A helical minibinder against a Streptomyces ESX-1 secretion-associated protein

An aspartate sits in the midst of a long, mostly greasy helical surface. That surface belongs to our target, an ESX-1 secretion-associated protein from Streptomyces, and we begin with a 93-residue minibinder that lays two helices along it. Every structure and outcome we discuss is a computed prediction, with no binding measurement behind it.

Here is the target: MSGQFGVEPAALTDLAGKFDLQAKDLDGPIRSFAATSAEVGEAFGILGACDGAMEKYQKLLNSTVKALGQLPQVLTSDAERLRINASQYEDADQAAVGHLQSVPRYQGV

And here is the starting binder: MSKKIKKSLKGLSKEEKEILIKYQLEGFSDTLKIQKVAKKFAKAALEFVAEIINPKEIIKTLKKILKMIEDTMKLDKEAGKLAEKLFKKIKKK

Computed backbone of the complex, before any changes:
């Protein structure tokens, strides 16, 4: 938002929800495109039209399916990062009250 | 989910929280790059489909995917800006 201190944790959680929703909504169209791309490649092989140009186009479609397929996972990961961010905003506000918990240190990853 | 995250943040030092935010920033940046690559391939695929095959349903599907990528790229940039604000807030303390 704006200002030096105007971000609410609820707004971050709402944004995380939008990332999750987008990841879910992409799944269907990506699967539909992947299925159609496979049908196109099969048709090219049946017709015996796999020369160099057709091979390049099939590689493009395969690369596109692969690149699109990564999106639901990385968007869901961003939703998690936003929820961590929201918790850190809440914790930073509590630290201004002077409360630090004496717990074991961060232990790795 | 948020209660698990709050428990995980308990007892982290200021420096450890700053490192965590830096990892978050790297994650948002990586996701944006992946979205840019996916957009590039989807645009190239759209041009091929429109020129060679021209089936309206594939074109419609690719245009829908491209629109959704544009929308999520905007959300990802907003997420990055919010993480930068948090980093500055923690660093000042």
């Amino acid at each position: 938002m704006s200002g030096q201190f105007g971000v609410e944790p609820a707004a971050l959680t709402d944004l995380a929800g939008k990332f999750d929703l987008q990841a879910k909504d992409l799944d269907g169209p990506i699967r539909s495109f992947a299925a159609t791309s496979a049908e196109v490649g099969e048709a090219f092989g049946i017709l015996g039209a796999c020369d160099g140009a057709m091979e390049k186009y099939q590689k493009l479609l395969n690369s596109t399916v692969k690149a699109l397929g990564q999106l639901p996972q990385v968007l869901t990961s961003d939703a998690e990062r936003l929820r961590i961010n929201a918790s850190q905003y809440e914790d930073a506000d509590q630290a201004a009250v002077g409360h630090l918990q004496s717990v074991p240190r961060y232990q790795g990853v | 989910m948020s209660k698990k995250i709050k428990k995980s943040l308990k007892g982290l030092s200021k420096e450890e929280k700053e490192i965590l935010i830096k990892y978050q920033l790297e994650g948002f940046s990586d996701t944006l790059k992946i979205q840019k690559v996916a957009k590039k391939f989807a645009k190239a695929a759209l041009e091929f489909v429109a020129e060679i095959i021209n089936p309206k349903e594939i074109i419609k599907t690719l245009k829908k995917i491209l629109k959704m990528i544009e929308d999520t790229m905007k959300l990802d940039k907003e997420a990055g800006k919010l993480a930068e604000k948090l980093f500055k807030k923690i660093k000042k303390k």

The aspartate is the target's Asp78, and it accepts a hydrogen bond from binder Thr31. Toward one end of the site, the target presents Phe33, Tyr57 and Leu60. Toward the other it turns more polar, with Asn85 and Gln88. Each step modifies the working design, meaning the best one so far, and is judged against it.

We begin with K64I, and predicted binding is reduced. Binder Lys64, in the second helix, rests against target Pro29, whereas isoleucine hardly reaches it. The long lysine chain probably spans a gap that a shorter, branched one cannot. We keep the lysine.

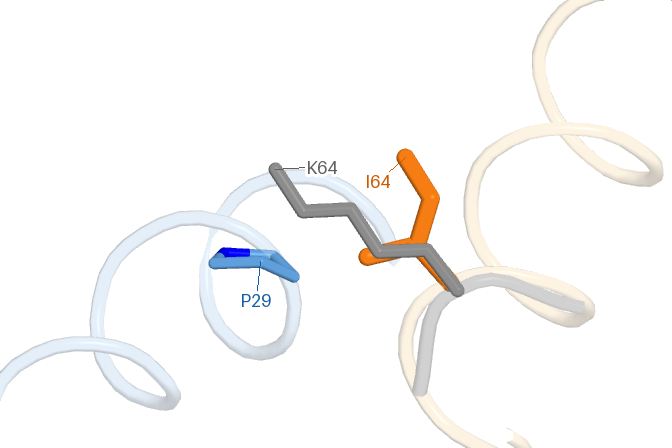
K64I is shown beside target Pro29, with the old side chain gray, the new one orange and the target residue blue. Throughout, dashed lines are the polar contacts of just the one model drawn; a bond that most other predictions lack is treated as absent in the text.

Next comes L20M+T31Y+I53L+I69W, which is computed to be strongly unfavorable. In the working design, Leu20 meets target Ile84 and Gln88, Thr31 bonds to target Asp78, and Ile53 and Ile69 touch target Val40 and Leu71, respectively. The variant cannot be placed reliably, so its contacts are unknown. Large rings at 31 and 69 may crowd the interface, but no replacement is tested alone.

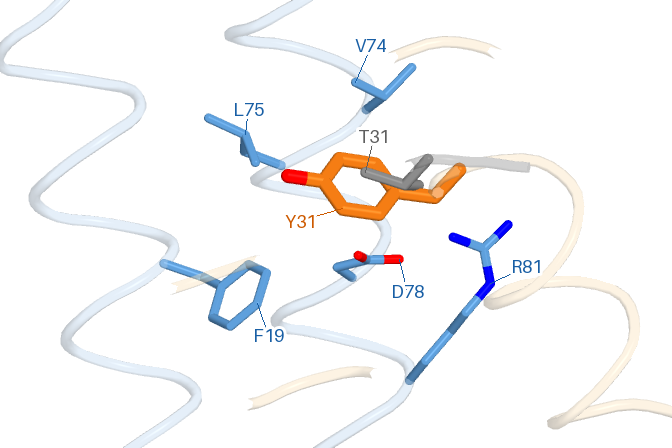
T31Y is laid onto the earlier pose, among target Phe19, Val74, Leu75, Asp78 and Arg81.

K3L is predicted to be deleterious. This position lies in a loop near the binder's amino terminus, and neither side chain makes lasting contact with the target. The contacts do not explain the result.

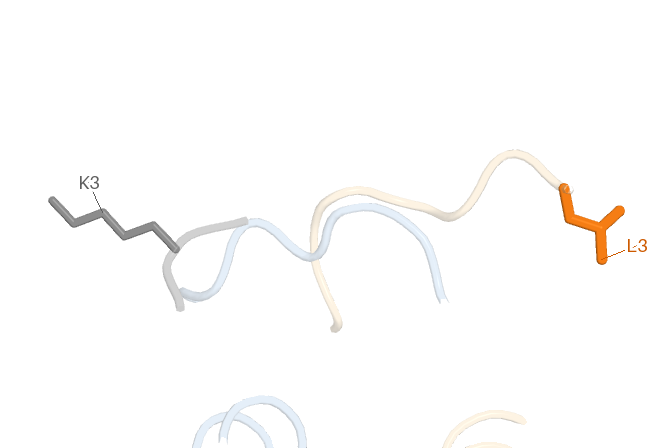
K3L is shown with the old binder laid onto the new pose and no target residue near enough to draw.

With T31D, in the first helix, predicted binding is reduced. The new aspartate still touches target Val74 and gains a salt bridge to target Arg81, but it trades the hydrogen bond to Asp78 for a close approach of two negative charges. Binder Gln24 also loses its hydrogen bond to target Asn85. The salt bridge apparently cannot pay for all that.

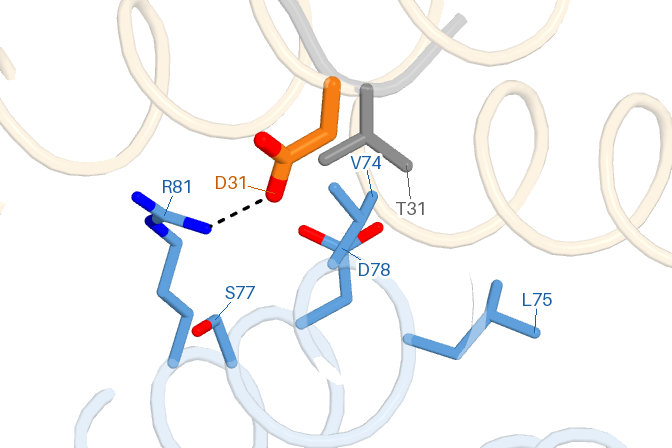
T31D appears with target Val74, Asp78 and Arg81.

Now take L9Y+A38V+D76L+K85R: predicted binding is sharply reduced. The binder shifts, and its loop residue 9 leaves target Ser87 and Gln88 for Tyr89. Val38 adds contact with target Leu68, Leu76 stays on target Phe19 while removing a repulsion with Asp78, and Arg85 finds no stable partner. Meanwhile binder Lys17 and Ile21 let go of target Gln88. The displacement may outweigh any local gains, though we cannot say which replacement causes it.

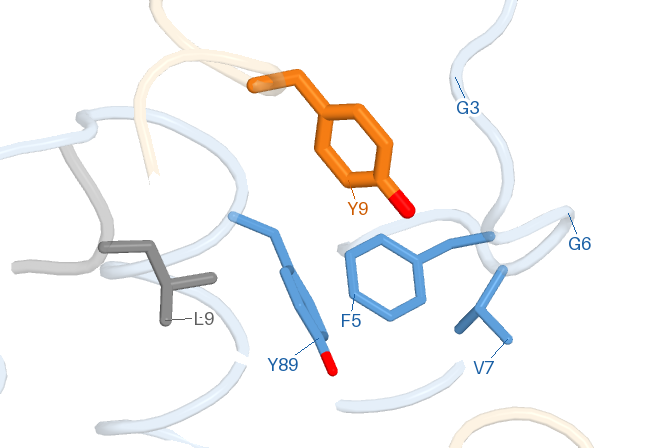
L9Y is shown near target Phe5, Val7 and Tyr89, with the old binder laid onto the new pose.

G11Q+L20F+F48L+I69P is predicted to be strongly deleterious, and no trustworthy complex emerges. Gly11 has no regular partner to lose, but Leu20 lies against target Ile84 and Gln88, Phe48 against target Tyr57 and Leu60, and Ile69 against target Leu71. Proline in the middle of the second helix is a natural suspect, since it interrupts backbone hydrogen bonding.

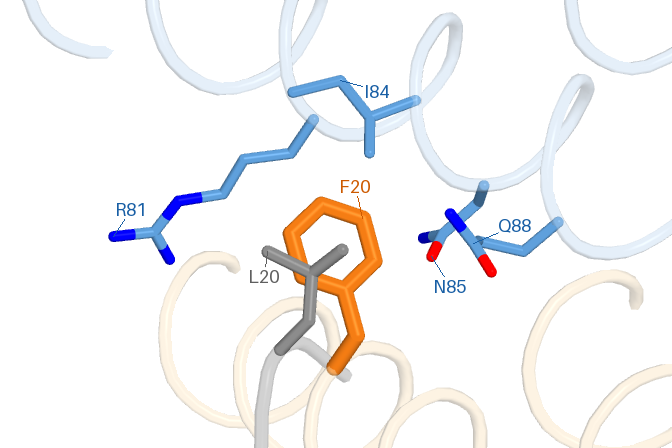
L20F is drawn with target Arg81, Ile84, Asn85 and Gln88.

The combination F28M+I69D+E78Q+I90A is computed to be highly unfavorable. Again the binder's placement is uncertain. Beforehand, Phe28 covers target Asp78, Arg81 and Leu82, Glu78 leans on target Leu15, and Ile90 only grazes target Gln88. Losing the ring could matter, as could putting a charge at 69, opposite the hydrophobic Leu71 of the target.

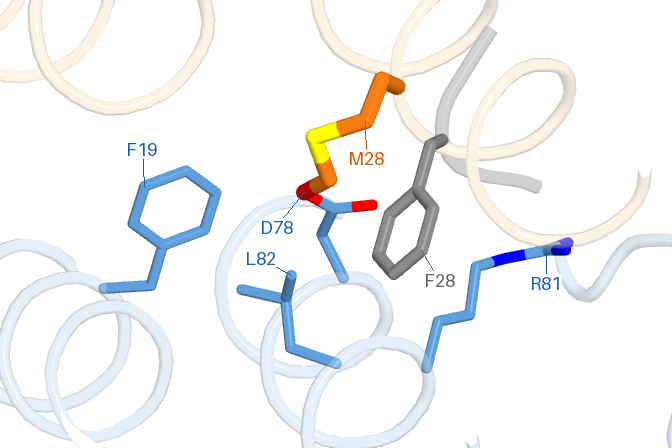
F28M appears among target Phe19, Asp78, Arg81 and Leu82.

For L62V, predicted binding is reduced. Both side chains reach from the second helix to target Phe33, while far away binder Gln24 loses its bond to target Asn85 and touches Arg81. Valine is shorter and less comfortable in a helix, so it may cover the ring less well, although the local contact survives.

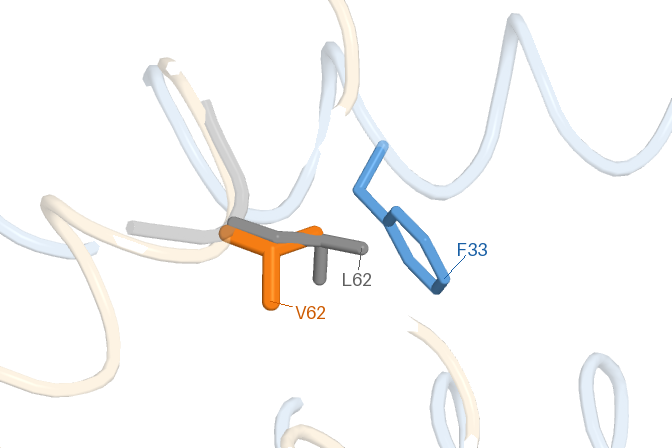
L62V is shown next to target Phe33.

F48Y is predicted to be neutral. Either ring, in the first helix, sits against target Tyr57 and Leu60, and the added hydroxyl finds no hydrogen bond across the interface. Binder Phe41 loses touch with target Ala67 at no evident cost. With nothing gained, Phe48 stays.

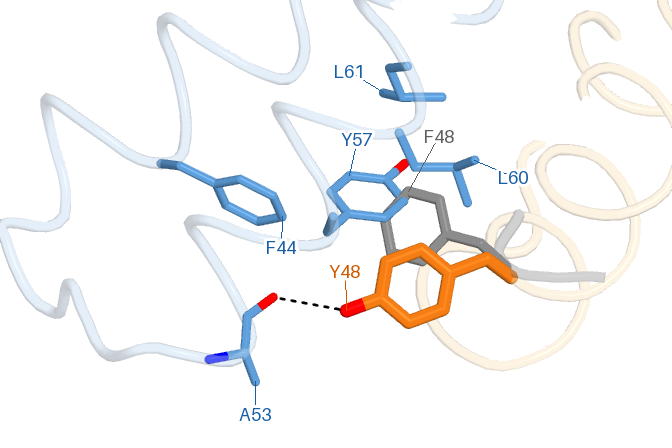
F48Y is drawn with target Phe44, Tyr57, Leu60 and Leu61.

Then we have K10M+F41Y+M68L+K85R, computed to be unfavorable. Tyr41 keeps target Ser63 and Thr64, including a backbone hydrogen bond to the latter, but loses Ala67. Leu68 meets target Asp25 and Leu26 just as methionine does, and neither Met10 nor Arg85 engages the target steadily. The bond from binder Gln24 to target Asn85 disappears. These modest changes single out no culprit.

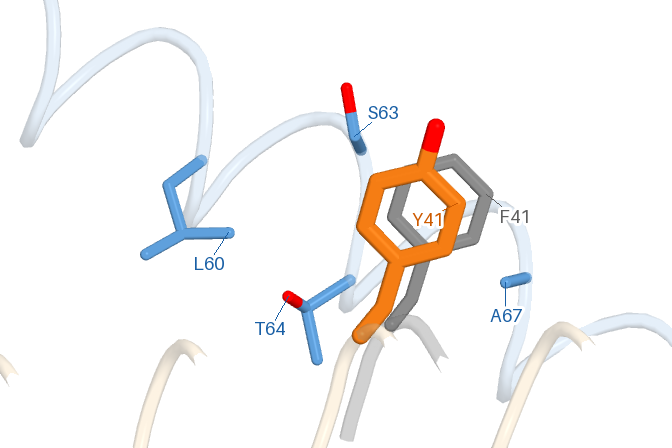
F41Y appears beside target Leu60, Ser63, Thr64 and Ala67.

With L12H, predicted binding is greatly reduced. Leu12, in the binder's loop, has no steady partner, whereas histidine forms a hydrogen bond to target Gln88. But the binder moves: its Lys17 and Ile21 lose that same glutamine, and its Phe28 loses target Arg81. The new bond seems to come at the expense of an arrangement that serves the interface better.

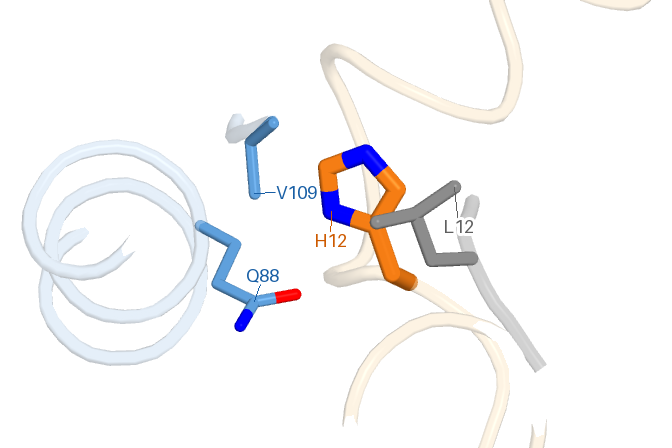
L12H is shown with target Gln88 and Val109, the old binder laid onto the new pose.

E16R+K17F+L20F+Q24E, all in the first helix, is predicted to be strongly deleterious. Arg16 stays clear of the target. Phe17 touches target Gln88 and Tyr89 without the former backbone hydrogen bond, and Phe20 keeps the leucine's neighbors. Glu24 lies against target Arg81, giving up the glutamine's hydrogen bonds to target Asn85 and Gln88. Binder Ile21, Leu86 and Lys89 each lose contact nearby, suggesting that this polar end loosens as a whole.

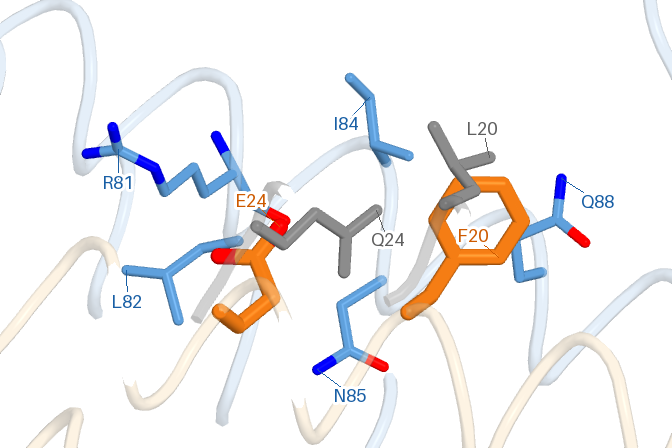
Q24E and L20F are drawn with target Arg81, Ile84, Asn85 and Gln88.

A45M leaves predicted binding essentially unchanged. Ala45, in the first helix, touches only target Thr64, while methionine also extends to Phe33, Tyr57, Leu60 and Leu61. So there is room here, but more contact brings no clear benefit, perhaps because ordering a flexible chain has a cost. The starting sequence remains our working design.

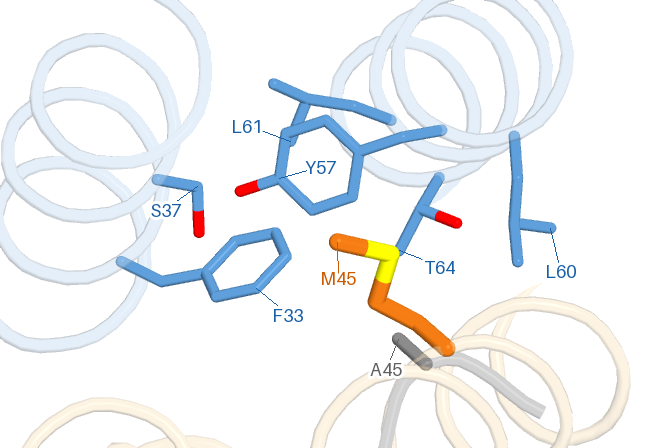
A45M appears among target Phe33, Tyr57, Leu60, Leu61 and Thr64.

The replacement A83T is computed to be favorable. Ala83, in the second helix, only brushes target Asn85, whereas threonine forms a hydrogen bond with it. Binder Gln24 gives up its own bond to Asn85 and settles against target Arg81, and binder Lys17 loses its backbone bond to target Gln88. Those bonds are thus dispensable in this setting, and Asn85 may simply be better served from position 83. We carry Thr83 forward.

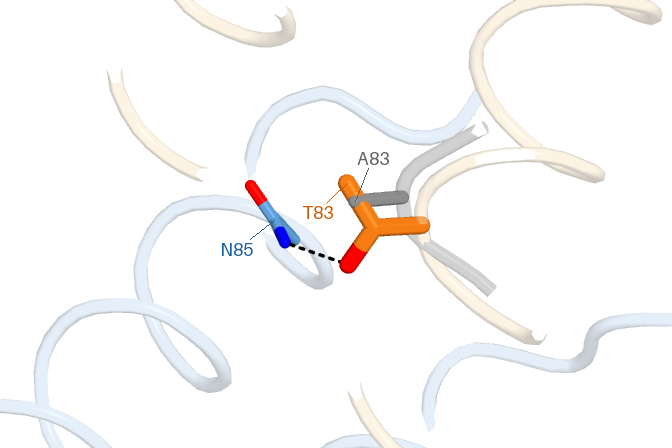
A83T is shown beside target Asn85.

On that background, L75Q is predicted to be neutral. Glutamine preserves the leucine's contacts with target Leu15, Lys18 and Phe19 and adds a hydrogen bond to target Gln22. Elsewhere, binder Ala79 loses target Phe19, and binder Phe41 loses target Leu60. Gains and losses plausibly cancel, and we keep Leu75.

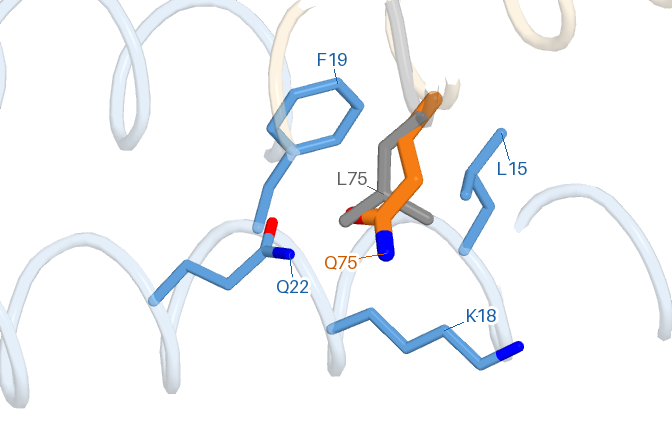
L75Q is drawn with target Leu15, Lys18, Phe19 and Gln22.

With L9T+K17R+A45F+K89F, predicted binding is improved. Where Leu9 rests on target Ile84 and Ser87, Thr9 forms hydrogen bonds to the target backbone at Ser87 and Gln88, and to target Asp91. The backbone of binder Lys10 now bonds to Asp91 too. Arg17 reaches beyond target Gln88 to Asp91 and Ala92, while Phe89 keeps the lysine's contact with target Tyr89.

At the other end, Phe45 occupies the target pocket lined by Phe33, Tyr57, Leu60, Leu61 and Thr64. Recall that methionine reaches the same residues without benefit. The gain could come from the more rigid ring, the anchored loop or several changes together. All four replacements enter the working design.

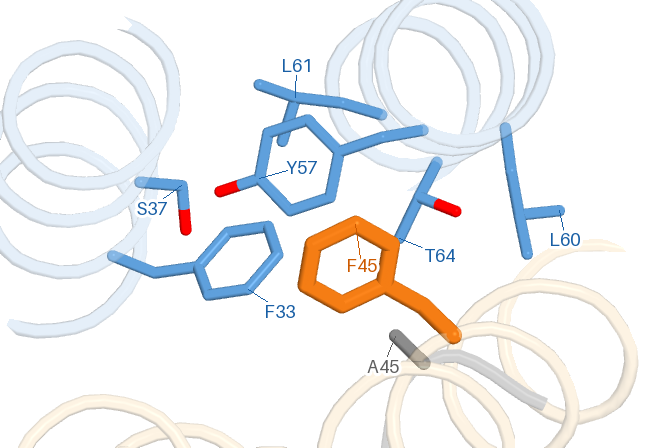
A45F appears among target Phe33, Tyr57, Leu60, Leu61 and Thr64.

F45L+I65E+E78D+K85E is computed to be strongly unfavorable. Leu45 retains the phenylalanine's neighbors. In the second helix, Ile65 nestles among target Pro29, Ile30, Phe33 and Leu68, but glutamate only skims that patch. The shortened side chain at binder position 78 nearly loses target Leu15, and position 85 moves from target Gly6 to Val7. A charge in the hydrophobic site at 65 is the likeliest problem, though it is not isolated here. We keep none of these replacements.

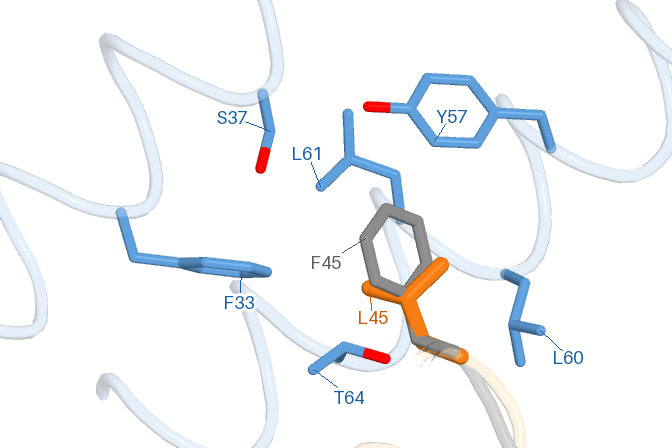
F45L is shown with target Phe33, Tyr57, Leu60, Leu61 and Thr64.

The best design overall therefore carries L9T+K17R+A45F+A83T+K89F. Its complex is modelled with confidence, and it is predicted to bind better than the start.

Here is its sequence: MSKKIKKSTKGLSKEEREILIKYQLEGFSDTLKIQKVAKKFAKAFLEFVAEIINPKEIIKTLKKILKMIEDTMKLDKEAGKLTEKLFKFIKKK

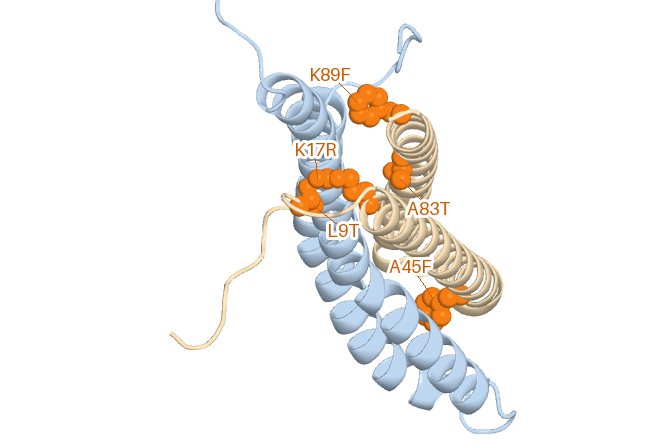
The whole final complex has the target in pale blue and the binder in pale orange, with side chains that differ from the start as orange spheres.

So what does this target want? The predictions favor a long hydrophobic face spread over both binder helices. Phe28 lies on target Arg81 and Leu82, Leu62 and Ile65 on target Phe33, and Ile69 on target Leu71. Binder position 48 accepts phenylalanine or tyrosine, position 75 accepts leucine or glutamine, and position 45 has room for a large nonpolar side chain, although filling it with methionine alone gains nothing.

They also favor small, neutral hydrogen-bonding side chains facing the target's polar groups: Thr31 for Asp78, Thr83 for Asn85, and Thr9 for the stretch from Ser87 to Asp91. Single replacements support the first two, while Thr9 is supported only as part of a group.

The predictions argue against a negative charge at binder position 31, against valine at 62 or isoleucine at 64, and against loop changes that come with a shifted pose around target Gln88. More tentatively, because the evidence comes from combined replacements, they disfavor an acidic residue at 65 or 69, bulky rings at 31 and 69, and proline within the second helix.